# Side-chain recognition between a minibinder and A-type ATP synthase subunit F

The target was A-type ATP synthase subunit F.

Target sequence: MEIAIVGTPEFTLGFQLAGIMRLHNPESIEETGNVLRTMLEEDEVGIIVIDAAELTRLPDKLRQRLSDSISPTVLGIGTEEDNTLRESIKSALGVDLWK

Starting binder sequence: ALRQLQRLARRLEKAIRQLDAIKPDISPSKYRFFLRILRIHLRKARYFIRMKKGPGALSEAAAQIFVRAIGRDVEDIEIGVNELRRKVAAAKS

Modelled complex:
Amino acid sequence: MEIAIVGTPEFTLGFQLAGIMRLHNPESIEETGNVLRTMLEEDEVGIIVIDAAELTRLPDKLRQRLSDSISPTVLGIGTEEDNTLRESIKSALGVDLWK
Amino acid sequence: ALRQLQRLARRLEKAIRQLDAIKPDISPSKYRFFLRILRIHLRKARYFIRMKKGPGALSEAAAQIFVRAIGRDVEDIEIGVNELRRKVAAAKS
Repeated sequence: MEIAIVGTPEFTLGFQLAGIMRLHNPESIEETGNVLRTMLEEDEVGIIVIDAAELTRLPDKLRQRLSDSISPTVLGIGTEEDNTLRESIKSALGVDLWK
Repeated sequence: ALRQLQRLARRLEKAIRQLDAIKPDISPSKYRFFLRILRIHLRKARYFIRMKKGPGALSEAAAQIFVRAIGRDVEDIEIGVNELRRKVAAAKS
């Protein structure tokens, strides 16, 4: 089970230097989506790390699928907040706890 | 970073125990939803603990990024679990 990093070469470089070998540098949001869909169907990747800004640009259906995935588990990193978890909790409870 | 990740894992374990304590009083779908997201985040924390301790140890800068990302989610999940606990307590009064 591996960590996979998805992002620009600038985003992935630090993880490469930290010893993470599985890096993907897609050049468009379409390619990013395709890489992610492929990894969702693999058994080899346990965690996907992606720039949170990229995560927010993905189609809603794919974002929900990534949020719901147990294996691989998806982690968005960066300054932009992805509200997918909060929306899921709000839906489960029927109340918005962050307003 | 290692101590921060270990603390996050302990917080997640506590939240699972709190959720299990109210399992008979909540719908199965709410229980399964919270248990699933708690287990996902506990697996994340434990994985990064191993990476911080292991050969080719994760750099401190990278580890702090993971601590912040997981920490934001843990806080949000705790808020959700605590609200569910409050609803259960209110219904029993």

All structures and effects on binding described here were computed, and none was measured in an experiment.

## The hydrophobic faces of helices 2 and 3

The first variant combined Y47I and I79M. In binder helix 2, Y47 had rested against target I3 and I47, while I79 in helix 3 had met target L97 and W98. One would expect this variant to bind about as tightly as the start, which remained the running best. The new isoleucine kept only target I47, but binder F66 picked up target I3, and methionine retained the partners of position 79. Neighbouring groups probably covered for the missing ring.

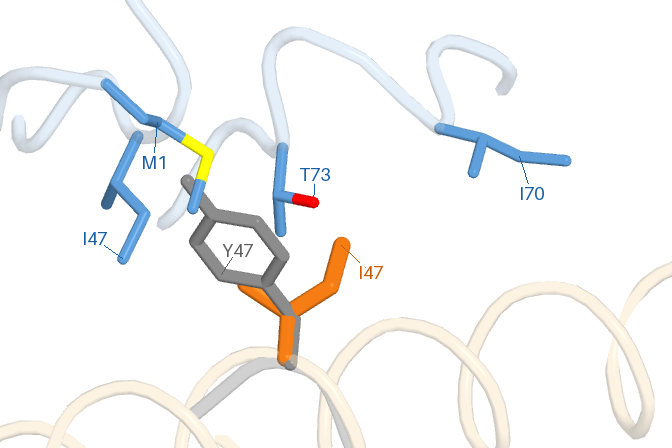
Y47I near target M1, I47, I70 and T73, with the old binder laid onto the new pose, the old side chain gray, the new one orange and target residues blue. Here and below, any dashes link polar atoms that lie close in one sampled model; the text counts only contacts that most of the models share.

F34R and I65Y replaced a helix 2 ring that touched target I89 and L93 and a helix 3 side chain that touched target I77. What the pair did to predicted binding was weaken it greatly, and it was dropped. The binder could no longer be placed reliably. Putting a charge against aliphatic side chains may have been costly, although the bulkier tyrosine could also have contributed.

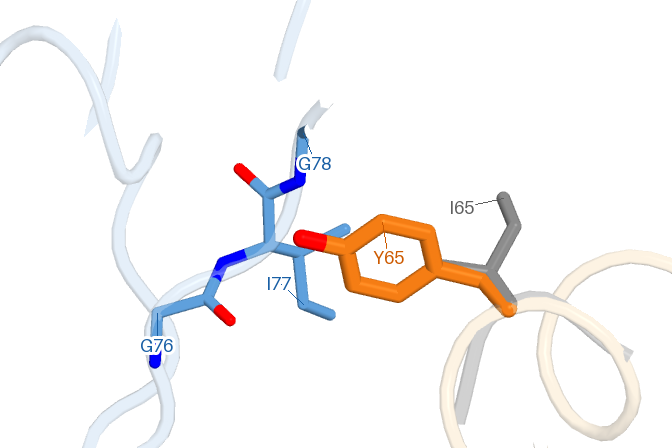
I65Y, laid onto the earlier design's pose, near target G76, I77 and G78.

K44A and F48L both lay in helix 2. Binder K44 had touched target T73 and hydrogen-bonded to the V74 backbone, while binder F48 had covered target I47 and L75. The predicted direction for binding was steeply upward, and this variant became the running best. Alanine kept target T73 and leucine kept target I47. Binder R43 gained a hydrogen bond to target S71, and binder Y47 reached target M1 and the E2 backbone. The smaller side chains may have let the helix settle better, but neither swap was tested alone.

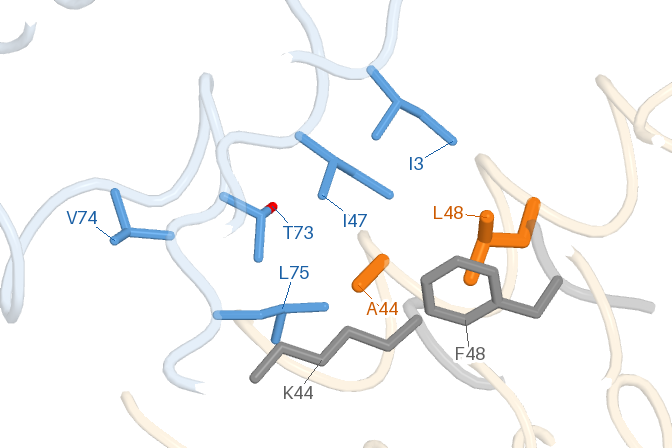
K44A and F48L with target I3, I47, T73, V74 and L75.

Y47I was next paired with F66I in helix 3. Binder Y47 now lay against target M1, G46 and I47, hydrogen-bonding to the E2 and G46 backbones, and binder F66 sat among target I3, I20, V49 and L75. This pair hurt modelled binding badly and was set aside. Position 47 kept its packing partners but lost its hydrogen bonds, and position 66 retained only target V49. Isoleucine has neither a hydroxyl nor the reach of a ring, so either loss could have mattered.

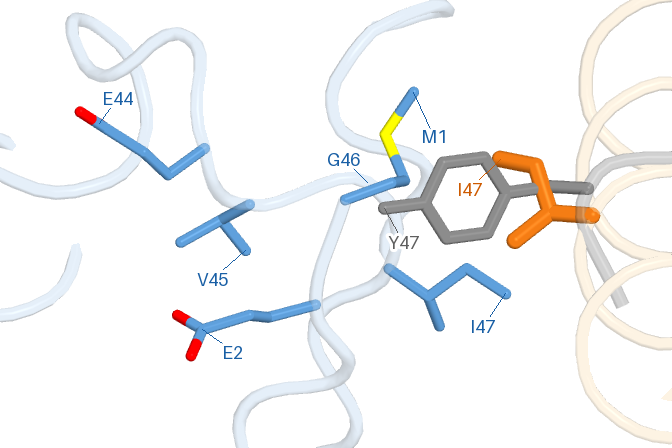
Y47I with target M1, E2, G46 and I47.

## Around the target's L85 to L93 helix

L84D changed a helix 3 leucine that had leaned on target L93. The variant would be expected to bind about as tightly as the running best, which stayed in place. Aspartate found no lasting partner. Binder F33 moved from target S88 and A92 to L97 and W98, and binder K30 hydrogen-bonded to the target K99 backbone. This rearrangement may have offset the lost contact.

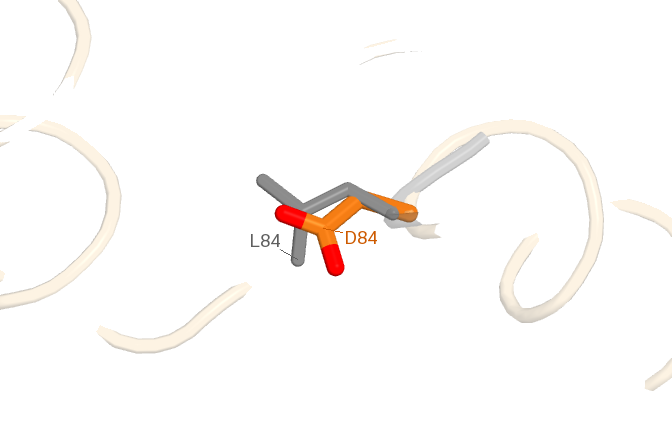
L84D, with the old binder laid onto the new pose and no target residue near enough to draw.

A61L and I77E altered helix 3, where binder A61 had faced target A18 and binder I77 had faced target L85. Their computed effect was to weaken binding severely, and neither was kept. No dependable arrangement of the complex emerged. A carboxylate beside a target leucine and crowding at position 61 were both plausible causes.

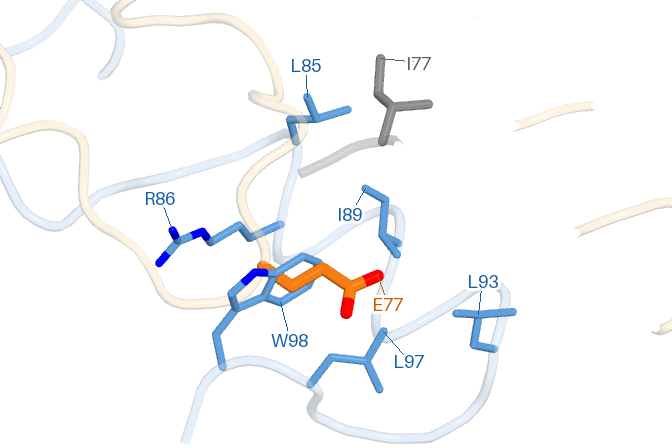
I77E, laid onto the earlier design's pose, near target L85, R86, I89 and W98.

F33I and I77R changed the helix 2 ring that spanned target S88, I89 and A92, along with the same neighbour of target L85. In summary, predicted binding went sharply downward, and the running best stood. Neither new residue held a steady contact, the binder shifted, and its F34 lost target I89 and L93. As with glutamate, a charge at position 77 may have been incompatible with the nonpolar surface opposite.

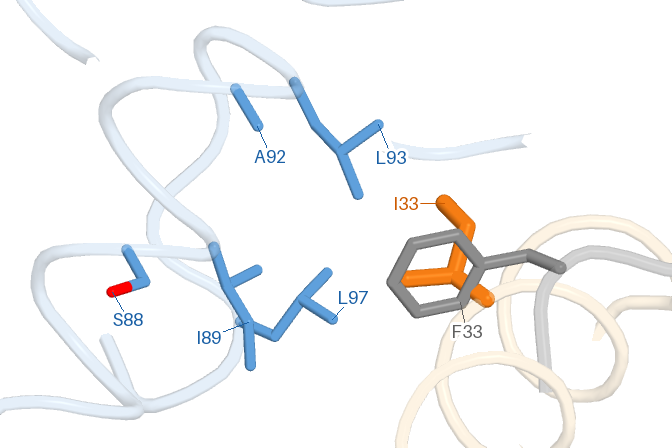
F33I with target S88, I89, A92, L93 and L97.

F33N, made alone, again removed the ring from target S88, I89 and A92. This swap hardly changed modelled binding and was not adopted. Asparagine made no persistent contact, while binder K30 reached target S91 and A92, perhaps in compensation. The ring thus appeared dispensable, which pointed to I77R as the likelier cause of the preceding loss.

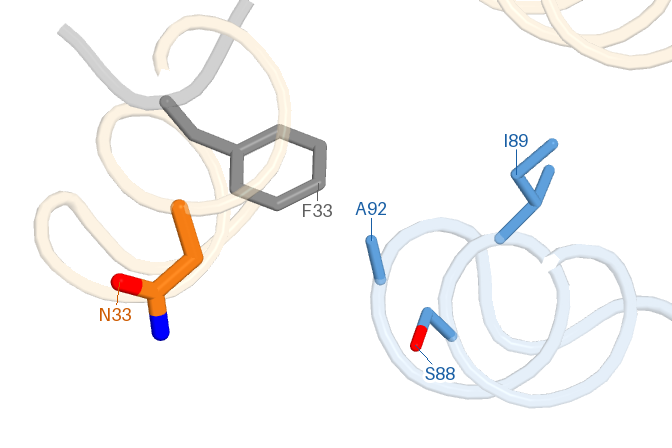
F33N with target S88, I89 and A92.

## Helix 3 and the loop before it

A62W enlarged a helix 3 alanine that had touched target I20. One would expect this variant to bind far more weakly than the running best, and it was discarded. Tryptophan reached target F15 and A18 as well as I20, but binder R50 and M51 lost target M1. The large ring probably wedged the surfaces apart, so its added contacts came at a cost elsewhere.

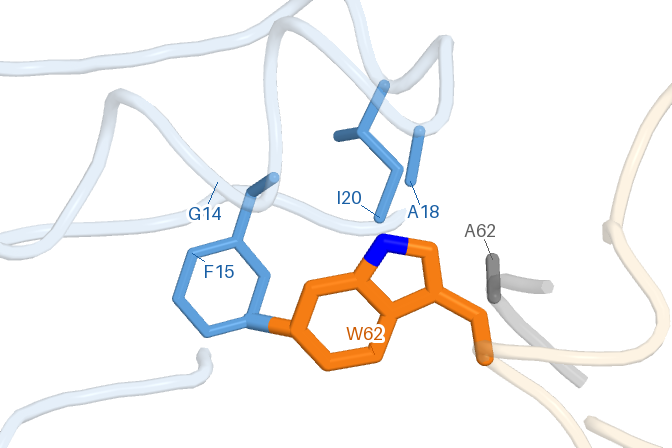
A62W with target G14, F15, A18 and I20.

I77L and K87I lay farther along helix 3. Binder I77 had contacted target L85, whereas K87 had only grazed target L93 and V95. What these swaps did to predicted binding was strengthen it, and both entered the running best. Leucine kept target L85, and the new isoleucine had no stable partner. Binder I40, H41 and A44 all gained target L75, although some contacts around target D68 to S71 disappeared. A reshaped but still nonpolar residue 77 may have adjusted the fit, though the two effects were not separated.

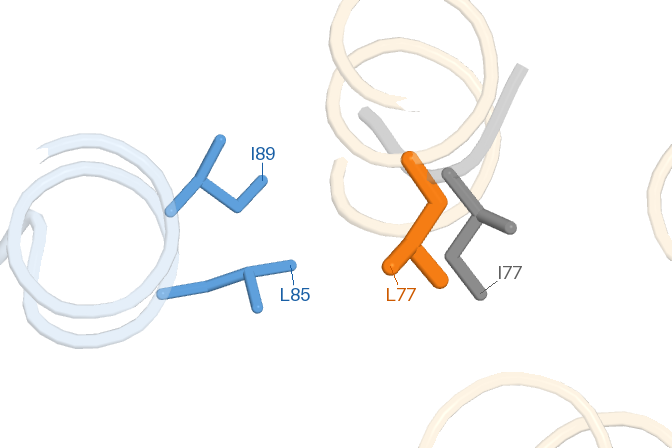
I77L with target L85 and I89.

Y47I was then combined with A62Y. Binder Y47 had lain along target M1, G46 and I47, hydrogen-bonding to the M1 backbone, and binder A62 had met target I20. The direction of computed binding was strongly downward, so the pair was left behind. Isoleucine touched only target I3, the new tyrosine met target G14 and F15, and binder I40 and H41 lost target L75. Excess bulk at position 62 would fit the tryptophan result, but losing Y47 may have added to the cost.

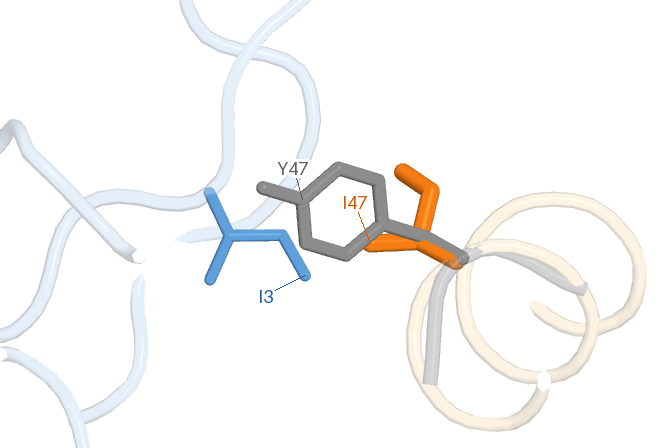
Y47I near target I3, with the old binder laid onto the new pose.

G54E added a side chain in the loop between helices 2 and 3, where glycine had made no regular contact with the target. This swap helped predicted binding and was carried forward in the running best. Glutamate lay against target M1, as did binder M51. Binder Y47 regained its hydrogen bond to the target E2 backbone, and binder R43 reached target T73. No new salt bridge appeared, so the benefit probably came from a closer fit around the target's N-terminus.

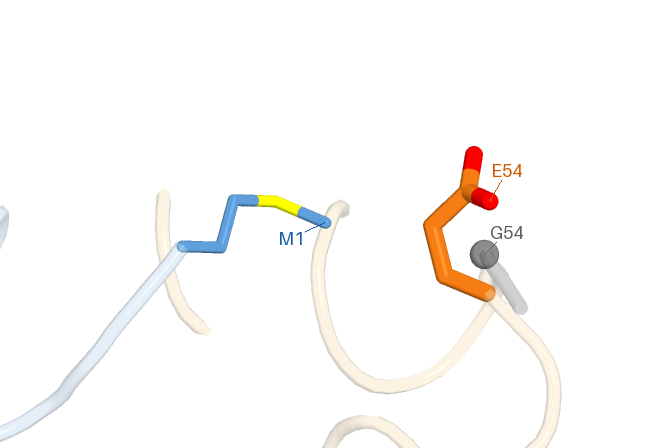
G54E with target M1.

## Facing target L97 and W98

I79R and G80F changed adjacent residues of helix 3. Binder I79 had rested on target L97 and W98, and G80 had just brushed target I89, L93 and L97. Weaker binding would be expected of this variant than of the running best, and it was not retained. Phenylalanine engaged target I89 and L97, but binder E83 lost target L93. Arginine kept only target W98 and came close to target R86. Repulsion between these positive charges was a likely penalty, possibly alongside crowding by the ring.

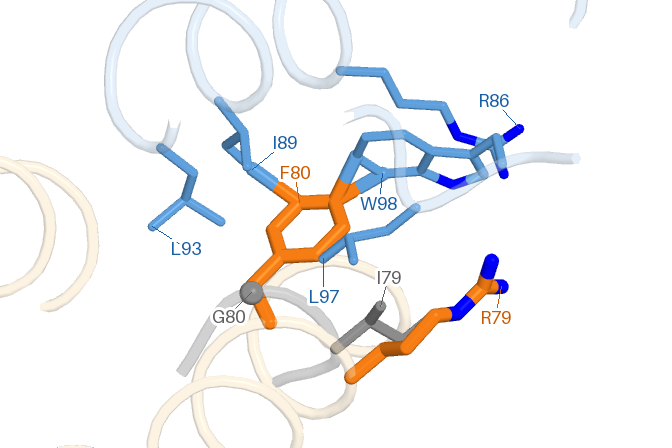
G80F and I79R with target R86, I89, L93, L97 and W98.

I79M alone changed the same neighbour of target L97 and W98. Its modelled effect was to leave binding much as it was, and the running best kept isoleucine. Methionine held both partners, as in the first variant, suggesting that nonpolar character mattered more here than exact shape.

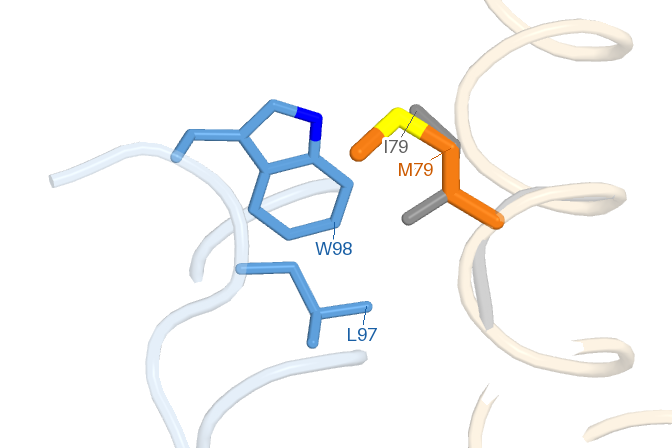
I79M with target L97 and W98.

## The flanks of the interface

R36T and I40H lay in helix 2, where binder R36 had touched target S67 and I40 had touched target L75. Predicted binding moved far downward, and the swaps were dropped. Threonine scarcely reached target S67, while histidine left target L75 and hydrogen-bonded to the S67 backbone. Binder R43 and Y47 lost their bonds to the target S69 and E2 backbones. The new polar contact apparently could not repay these losses.

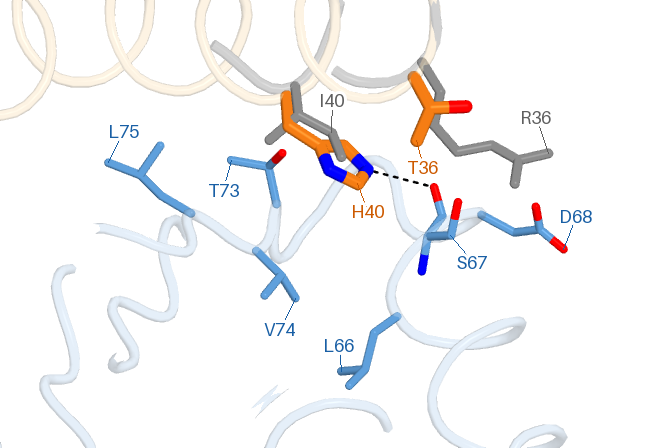
I40H and R36T with target S67, D68, T73 and L75.

A62I and E83L changed helix 3 residues that had contacted target I20 and target L93 and L97, respectively. As for computed binding, the pair hurt it greatly and was not kept. Isoleucine spread across target A18, G19 and I20, leucine retained only target L97, and binder R43 and Y47 again lost hydrogen bonds to the target backbone. Crowding at position 62 was once more the likely cause, although E83L could have shared the blame.

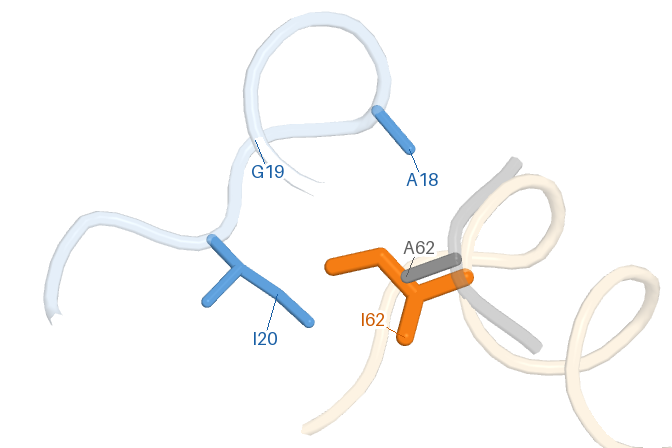
A62I with target A18, G19 and I20.

K30A and I87R altered a helix 2 lysine that touched target L93 and a helix 3 isoleucine with no settled partner. One would expect this variant to bind about as tightly as the running best, which was unchanged. Alanine lost target L93, while arginine touched it and hydrogen-bonded to its backbone. The changes may have cancelled, or both may have mattered little.

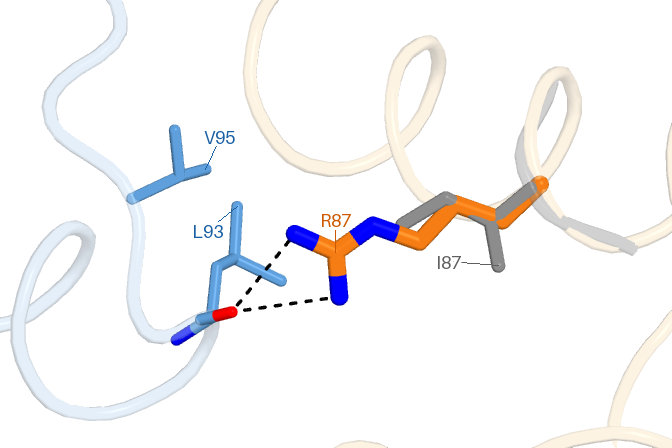
I87R with target L93 and V95.

## The interface as a whole

The best design carried K44A, F48L, G54E, I77L and K87I. It was predicted to bind far better than the start, with a confidently modelled interface.

Final binder sequence: ALRQLQRLARRLEKAIRQLDAIKPDISPSKYRFFLRILRIHLRAARYLIRMKKEPGALSEAAAQIFVRAIGRDVEDLEIGVNELRRIVAAAKS

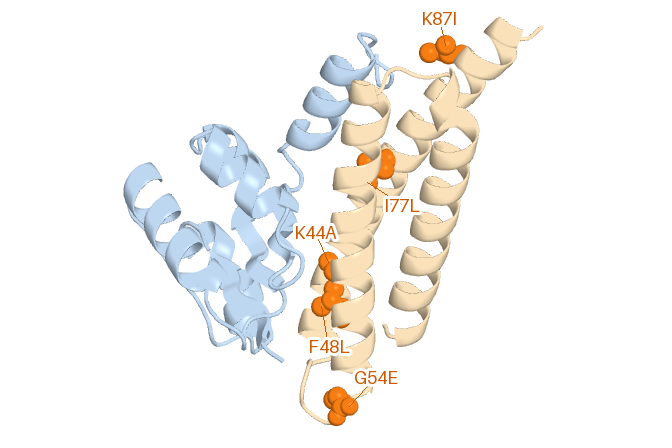
The whole final complex, with the target pale blue, the binder pale orange and side chains that differ from the start shown as orange spheres.

The predictions favored a closely fitted nonpolar face. Binder I40, A44 and L48 covered target L75 and I47, while the aromatic F66 spanned target I3, F15, I20 and V49. Binder F34 and L77 met the target's L85 to L93 helix, and either isoleucine or methionine at position 79 suited target L97 and W98. Around this core, binder R43 and Y47 hydrogen-bonded to the target backbone, and E54 lay against target M1. Binder R72 and D76 formed salt bridges with target E80 and R86, though neither was varied.

The predictions also favored keeping alanine at binder position 62, while positions 30, 33, 84 and 87 tolerated some change. They disfavored variants with bulk at 62, charge at 34, 77 or 79, histidine at 40, or isoleucine at 66. Among these warnings, only the one against bulk at 62 was supported by a swap made alone.